Side-chain changes in a nanobody designed against a Thermanaerothrix cupin protein

The starting design is a 116-residue nanobody (VHH), modelled on the strands and neighbouring loops of a cupin type-2 domain-containing protein from Thermanaerothrix. All structures and outcomes here are model predictions, with no experiments behind them.

Target (possibly one domain of the protein): MMDKPYILFENLTSLTPTVPANSILSRTLLQHPRLKVTLFAFGAGQELSEHTASMPAVIHILEGECDLRLGKDVYTLRDGAWVFMEAHTPHALLAHTDLRMLLLMLPE

Starting nanobody: QVQLVESGGGLVQPRGSLRLSCAASGFTSRIAFMSWYRQAPGKEREMVSTIFFVDGTTNYSDSVKGRFTISRDNAKNTVYLHMNSLKPEDTAVYYCNARYIGGSPWGQGTQVTVSS

The two are predicted to dock like this:
């Protein structure tokens, strides 16, 4: 369990300083019964194919540019974009640059 | 409808030069990158070069580095492959590919033949 009643990351993007070409790296930052936090780093051109998740989620773009499809809508997102999706929302993502993204999943 | 149309292929002598063009039309969302691939008889299709639209970053296969240059006309959705110092092993059908959130369409290809 945690040593303290909190977990602090002072700079998220420093946790993924480089991303090899043609790859997606992920790092679990928190695995809690009520919150899962994963940090992703996409090489330019990498994608998450369209899918749904069984729980609500937040996508937060920390650095870079991507297109995000939400259902039938497409949005161009850059640093600072924040998206809440209800469970079972169809989505797909295509990185236009190297991209750093935070995924928060809200179990139950 | 999304279309990619290659042009500029032909017959050329060794050490010659050629410029291929790929014109993109009908895309419903921004193109992330465009690539040239080639396929020689009896071989698998291989990547030649890629250009990313946001920042102009380019990549080349080792077999063409220093001889080929990919470029883009910012005013048109057209990508070029400038091929210099051509060799017989560059003989292939050259295909244009584009990636956008809606898919990854291909052109029909243009033949490049480098005669001995």
């Amino acid at each position: 369990m945690m040593d303290k009643p909190y977990i602090l990351f002072e700079n998220l993007t420093s946790l993924t300083p480089t991303v090899p070409a043609n790859s997606i790296l992920s790092r679990t930052l928190l695995q809690h019964p009520r919150l899962k936090v994963t940090l992703f780093a996409f090489g330019a051109g990498q994608e998450l194919s369209e899918h749904t998740a069984s729980m609500p989620a937040v996508i937060h773009i920390l650095e870079g540019e991507c297109d995000l499809r939400l259902g039938k809508d497409v949005y161009t997102l850059r640093d600072g974009a924040w998206v809440f999706m209800e469970a079972h929302t169809p989505h797909a993502l295509l990185a236009h640059t190297d991209l750093r993204m935070l995924l928060l999943m809200l179990p139950e | 409808q999304v279309q990619l149309v290659e042009s500029g292929g032909g017959l050329v002598q060794p050490r010659g030069s050629l410029r291929l063009s790929c014109a993109a039309s009908g895309f419903t969302s921004r193109i992330a990158f465009m690539s040239w691939y080639r396929q020689a008889p009896g071989k698998e299709r291989e990547m030649v070069s890629t250009i990313f639209f946001v920042d102009g970053t380019t990549n080349y296969s080792d077999s063409v580095k220093g001889r080929f240059t990919i470029s883009r006309d910012n005013a048109k959705n057209t990508v070029y492959l400038h091929m210099n110092s051509l060799k017989p092993e560059d003989t292939a059908v050259y295909y244009c590919n584009a990636r956008y959130i809606g898919g990854s369409p291909w052109g029909q290809g243009t033949q490049v033949t480098v005669s001995s």

Numbering is sequential along each chain, with no antibody scheme applied. In CDR1, binder R30 forms a salt bridge with target E65 and rests on H96, close to the target's similarly charged R78. Binder A32 touches target L94 and H96, and binder F33 covers target G45. In CDR2, F52 lies against the target's A44 and G45, and V54 against its E65, H96 and T97. In CDR3, R99 pairs with target E47 and leans on L94, while I101 sits among target D67, V74, L93 and L94.

Each step changes the nanobody and is compared with the parent sequence, meaning the best design up to then.

Step 1. S to R at position 29 comes with R to H at position 30. S29 only grazes target V74, while R30 bridges to target E65 and rests on H96. With both in place, predicted binding is much weaker than for the parent sequence, and the model cannot place the nanobody reliably. Histidine is shorter than arginine and mostly neutral, and position 29 gains bulk, but the two effects cannot be separated.

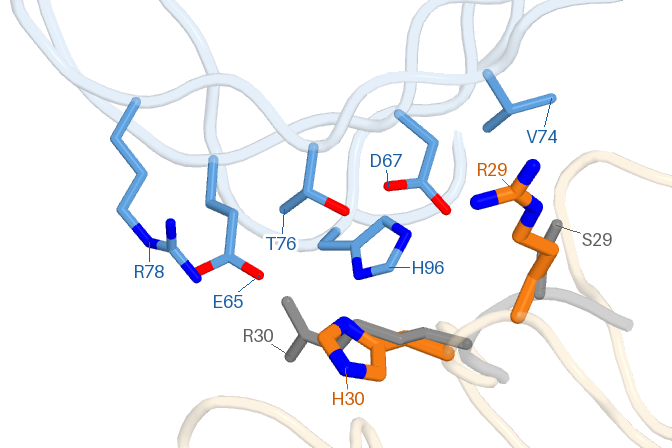
R to H at position 30 and S to R at position 29 near target E65, V74 and H96, with old side chains gray, new ones orange and target residues blue. These views use one predicted model apiece and draw its polar contacts as dashes; the text goes by what most predictions agree on, which may be fewer bonds.

Step 2. R to T at position 99 replaces the side chain that pairs with target E47 and leans on L94. Against the parent sequence, predicted binding is a tie, so R99 stays. T99 keeps the L94 contact without the salt bridge, and binder R30 picks up target D67. The charge pair at 99 appears dispensable.

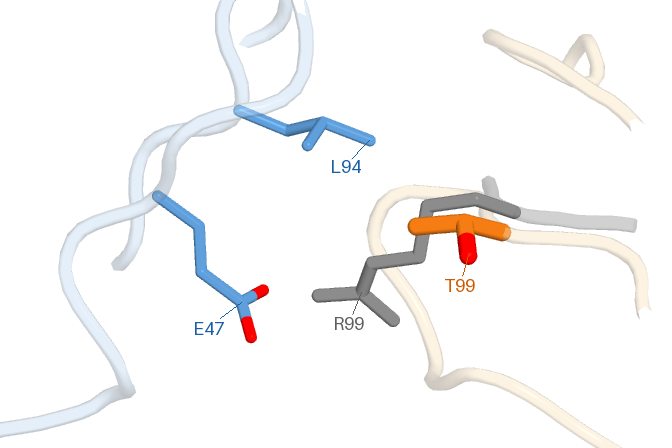
R to T at position 99, with target E47 and L94.

Step 3. Next is R to I at position 99, again replacing the partner of target E47 and L94. If this is introduced, the predicted verdict is severe impairment, with no trustworthy binding mode. Threonine also lacks a charge, so the missing salt bridge is not a sufficient explanation. Perhaps a branched, entirely nonpolar side chain fits badly beside the acidic E47.

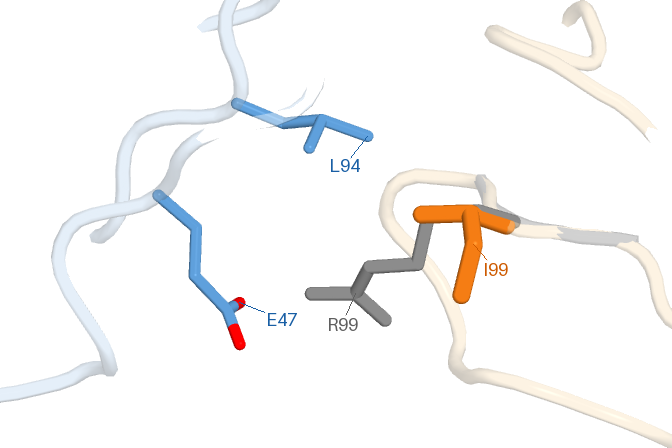
R to I at position 99, overlaid on the parent's pose, with target E47 and L94.

Step 4. I to N at position 101 alters the residue nestled among target D67, V74, L93 and L94. Following this change, the target is expected to be bound far worse than by the parent sequence. No dependable arrangement emerges. The likely reason is that this largely hydrophobic patch needs a hydrocarbon partner, whereas a polar amide is costly to bury.

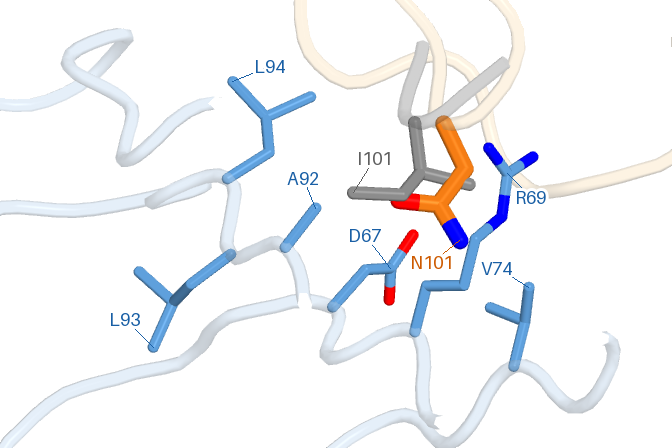
I to N at position 101, overlaid on the parent's pose, with target D67, V74, L93 and L94.

Step 5. R to I at position 30 is paired with V to T at position 54. Both old residues touch target E65 and H96, and V54 also reaches T97. The pair's status is predicted affinity sharply diminished, with the docking left uncertain. A hydrocarbon in the charged surroundings of position 30 could be responsible, as could the new hydroxyl at 54.

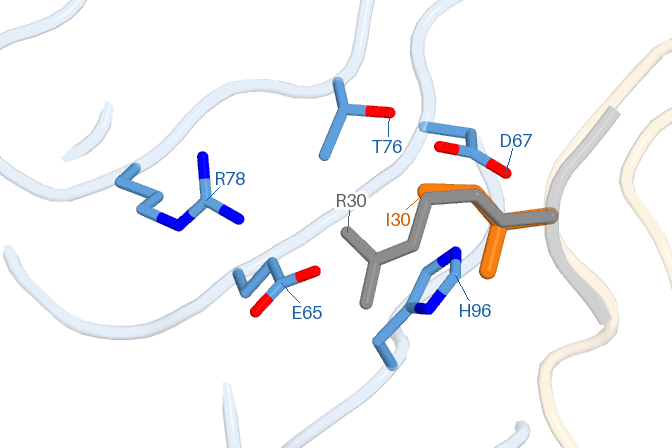
R to I at position 30, with target E65, R78 and H96.

Step 6. A to G at position 32 comes with I to Y at position 101. A32 touches target L94 and H96, and I101 covers the patch around target V74 and L93. My read of the prediction is probably a large loss in affinity, and the model settles on no convincing complex. Glycine removes a methyl and loosens the backbone, while tyrosine may overfill the patch. Either could be the cause.

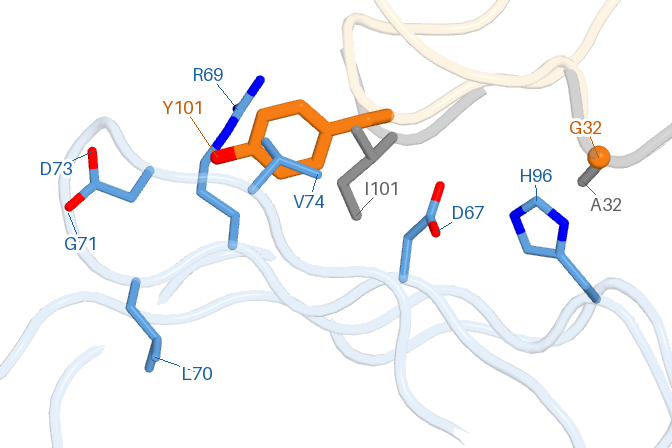
I to Y at position 101 and A to G at position 32, overlaid on the parent's pose, with target D67, R69, V74 and H96.

Step 7. V to A at position 54 trims the side chain lying against target E65, H96 and T97. With alanine in place, modelled binding is stronger, and this becomes the parent sequence. A54 keeps only the H96 contact. Valine may have been crowding the site, so fewer contacts can mean a better fit.

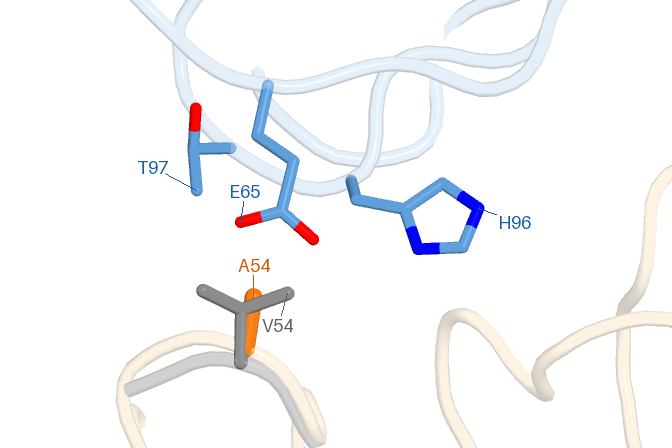
V to A at position 54, with target E65, H96 and T97.

Step 8. S to K at position 29 accompanies R to H at position 30. In the current parent, S29 brushes target D67 and V74, while R30 has salt bridges to target E65 and D67 and hydrogen bonds to T76 and H96. In predicted binding, the advantage goes heavily to the parent sequence. The variant has no reliable placement. As in step 1, H30 arrives with a long, basic residue at 29, so the blame stays unassigned.

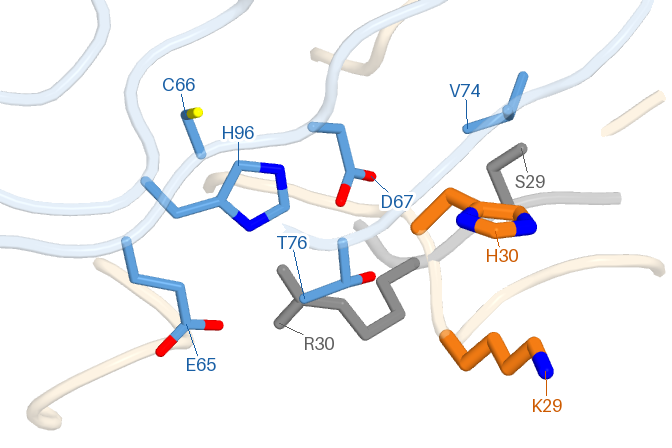
R to H at position 30 and S to K at position 29, overlaid on the parent's pose, with target E65, D67, V74, T76 and H96.

Step 9. F to Y at position 33 comes with R to K at position 99. F33 covers target G45, and R99 meets target E47 and L94. If both are introduced, the computed verdict for binding is improvement, and both pass into the parent sequence. Y33 still covers G45, K99 keeps the salt bridge and the L94 contact, and binder I101 now also lies against target R69. The slimmer lysine might let CDR3 settle closer, but neither change is tested alone.

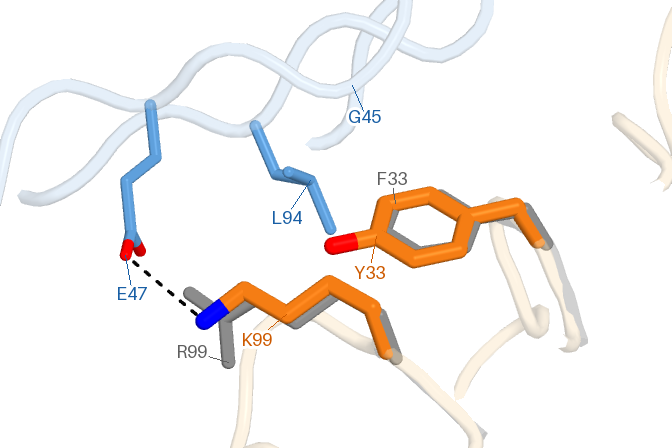
R to K at position 99 and F to Y at position 33, with target G45, E47 and L94.

Step 10. A to P at position 54 alters the small residue resting on target H96. The target is then predicted to be bound far worse than by the parent sequence. P54 still touches H96, so the contacts do not explain the drop. Proline's restricted backbone and missing amide hydrogen may strain CDR2.

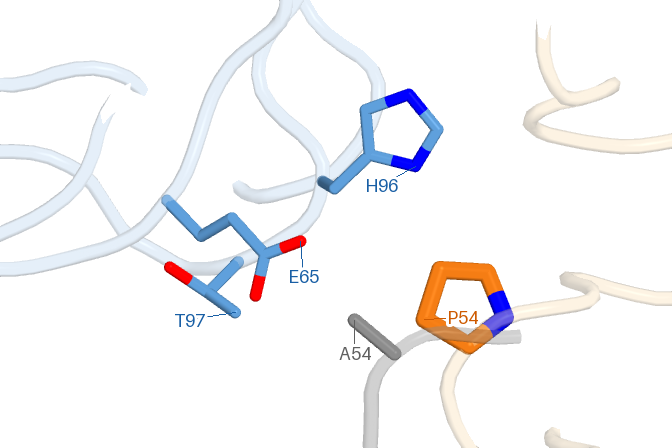
A to P at position 54, with target E65, H96 and T97.

Step 11. T to K at position 57 is combined with I to L at position 101. T57 has no lasting target contact. I101 now lies against target D67, R69, V74, A92, L93 and L94, and its backbone hydrogen-bonds to R69. The status here is predicted affinity retained, and the parent sequence stands. K57 makes no consistent contact either, while L101 covers the same residues without the hydrogen bond. A similar-sized hydrocarbon seems to serve.

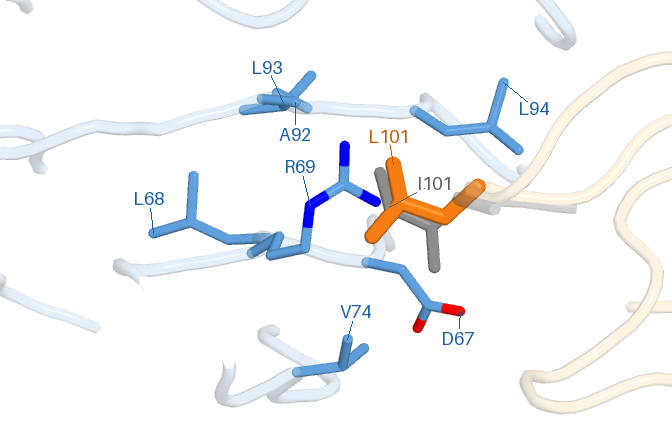
I to L at position 101, with target R69, V74, L93 and L94.

Step 12. F to V at position 52 replaces the ring that lies on target A44 in this parent. Going by the model, I read this as a probable loss in affinity. V52 only skims target A44 and H96, and binder A54 loses its H96 contact, although K99 sits more snugly against target E47. Valine is probably too short to keep CDR2 seated.

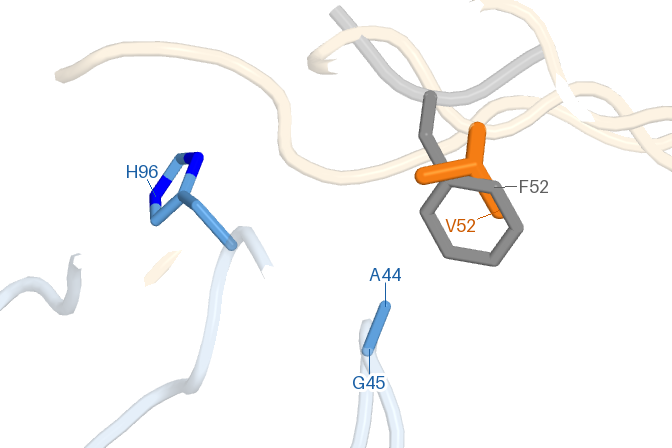
F to V at position 52, with target A44, G45 and H96.

Step 13. A to G at position 54 removes the methyl that meets target H96. With glycine in place, predicted binding is much weaker than for the parent sequence. G54 makes only glancing contact with target H96 and T97. Alanine seems to strike a balance, being less bulky than valine while offering a contact and backbone stability that glycine lacks.

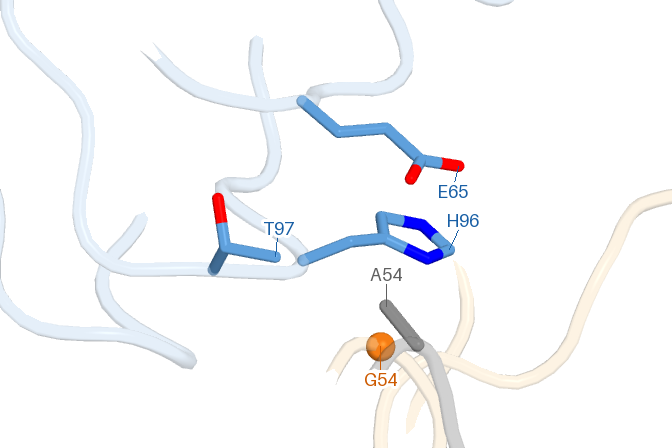
A to G at position 54, with target E65, H96 and T97.

Step 14. I to H at position 31 changes a residue that just brushes target H96. The computed binding comparison gives a wide advantage to the parent sequence, and the variant finds no credible docking. So light a contact does not account for this. I31 may instead help shape CDR1, positioning its neighbours R30 and A32.

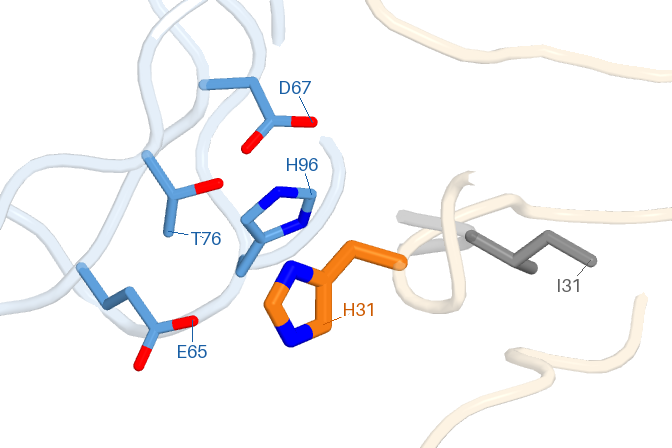
I to H at position 31, with target E65, D67, T76 and H96.

Step 15. A to V at position 54 comes with I to H at position 101. A54 rests on target H96, and I101 fills the patch around target V74, L93 and L94. If both are introduced, the predicted verdict is major impairment of binding, with no secure placement. Restoring valine undoes step 7, but the starting design docks with V54. I therefore suspect the polar ring at 101, though it is not isolated.

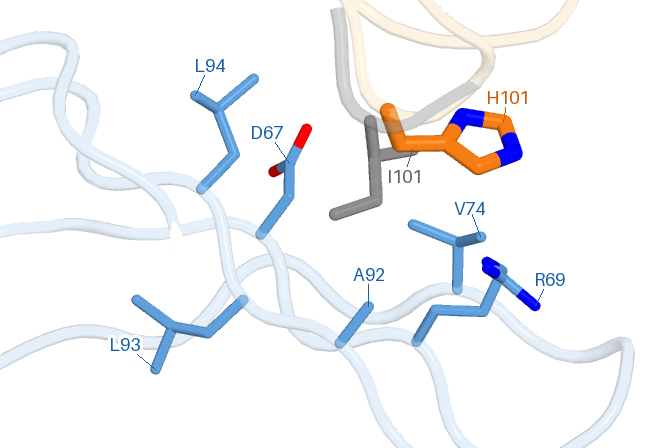
I to H at position 101, with target R69, V74, L93 and L94.

Step 16. I to L at position 101 is paired with S to N at position 104. I101 occupies the same patch, and S104 has no persistent contact. Following these changes, the target is expected to be bound about as well as by the parent sequence, which is kept. L101 again preserves the packing without the backbone hydrogen bond to target R69, and N104 stays uninvolved. This supports leucine as a workable substitute.

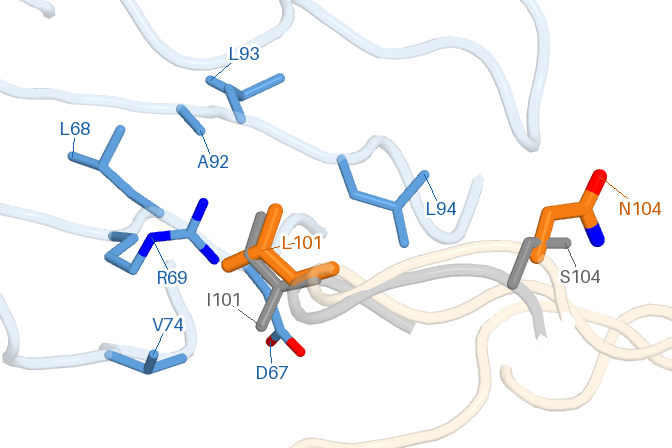
I to L at position 101 and S to N at position 104, with target R69, V74, L93 and L94.

Step 17. Y to F at position 33 comes with G to P at position 102. Y33 covers target G45, and G102 lightly touches target R69. The pair's status is predicted affinity greatly diminished, with the binding mode unresolved. Earlier designs dock with F33, so the likelier cause is proline distorting CDR3 beside I101, although the pairing leaves that unproven.

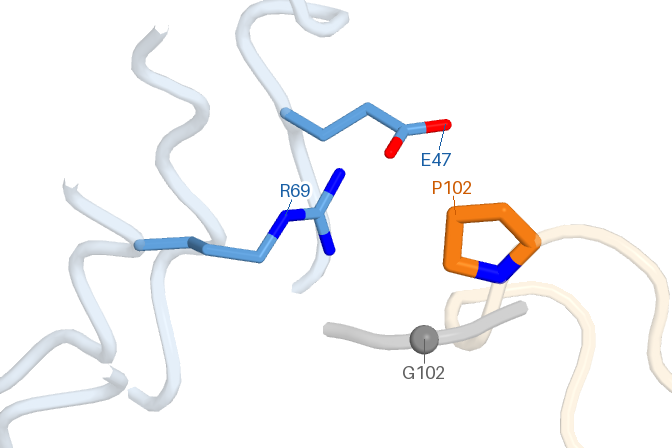
G to P at position 102, overlaid on the parent's pose, with target E47 and R69.

Step 18. R to N at position 30 replaces the residue that bridges to target E65 and lies on T76 and H96, near R78. My read of the model is probably no real difference in affinity, so R30 stays. N30 hydrogen-bonds to target T76. That bond, plus relief from repulsion by R78, may offset the lost salt bridge. It also suggests that losing the charge is not enough to explain steps 1, 5 and 8.

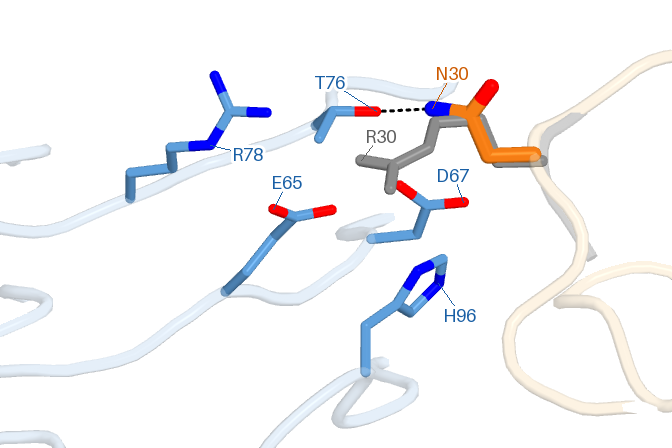
R to N at position 30, with target E65, T76, R78 and H96.

The best design overall comes from step 9 and carries V to A at position 54, F to Y at position 33 and R to K at position 99. Its predicted binding is far better than the start's, and its interface is modelled with confidence.

Final nanobody: QVQLVESGGGLVQPRGSLRLSCAASGFTSRIAYMSWYRQAPGKEREMVSTIFFADGTTNYSDSVKGRFTISRDNAKNTVYLHMNSLKPEDTAVYYCNAKYIGGSPWGQGTQVTVSS

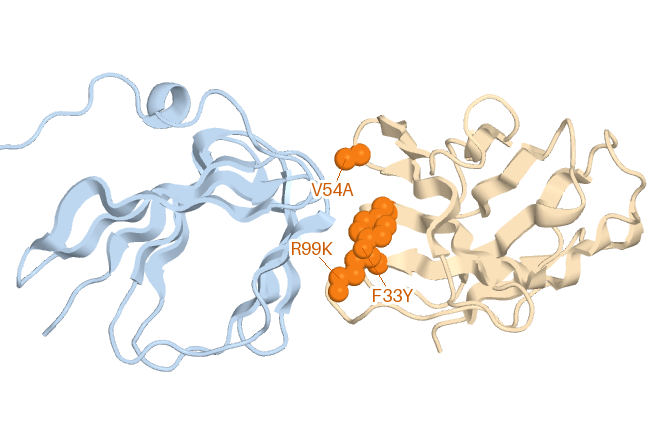
The whole final complex, with the target pale blue, the binder pale orange and side chains that differ from the start as orange spheres.

For this target, the predictions favor isoleucine or leucine at binder position 101, against target V74, L93 and L94, and alanine at 54, against target H96. The best design also has A32 against target L94 and H96, and aromatic rings at 33 and 52 over target G45 and A44. Positions 30 and 99 appear to need a suitable polar side chain more than a charge. Arginine or asparagine serves at 30, near target E65 and T76. At 99, beside target E47, the best design has lysine, while arginine and threonine perform alike in the starting design.

The predictions argue against asparagine at 101, isoleucine at 99, histidine at 31, valine at 52, and glycine, proline or valine at 54. Long basic residues at 29, histidine or isoleucine at 30, glycine at 32, threonine at 54, rings at 101 and proline at 102 are also suspect, but they fare badly only in pairs and are never tested alone.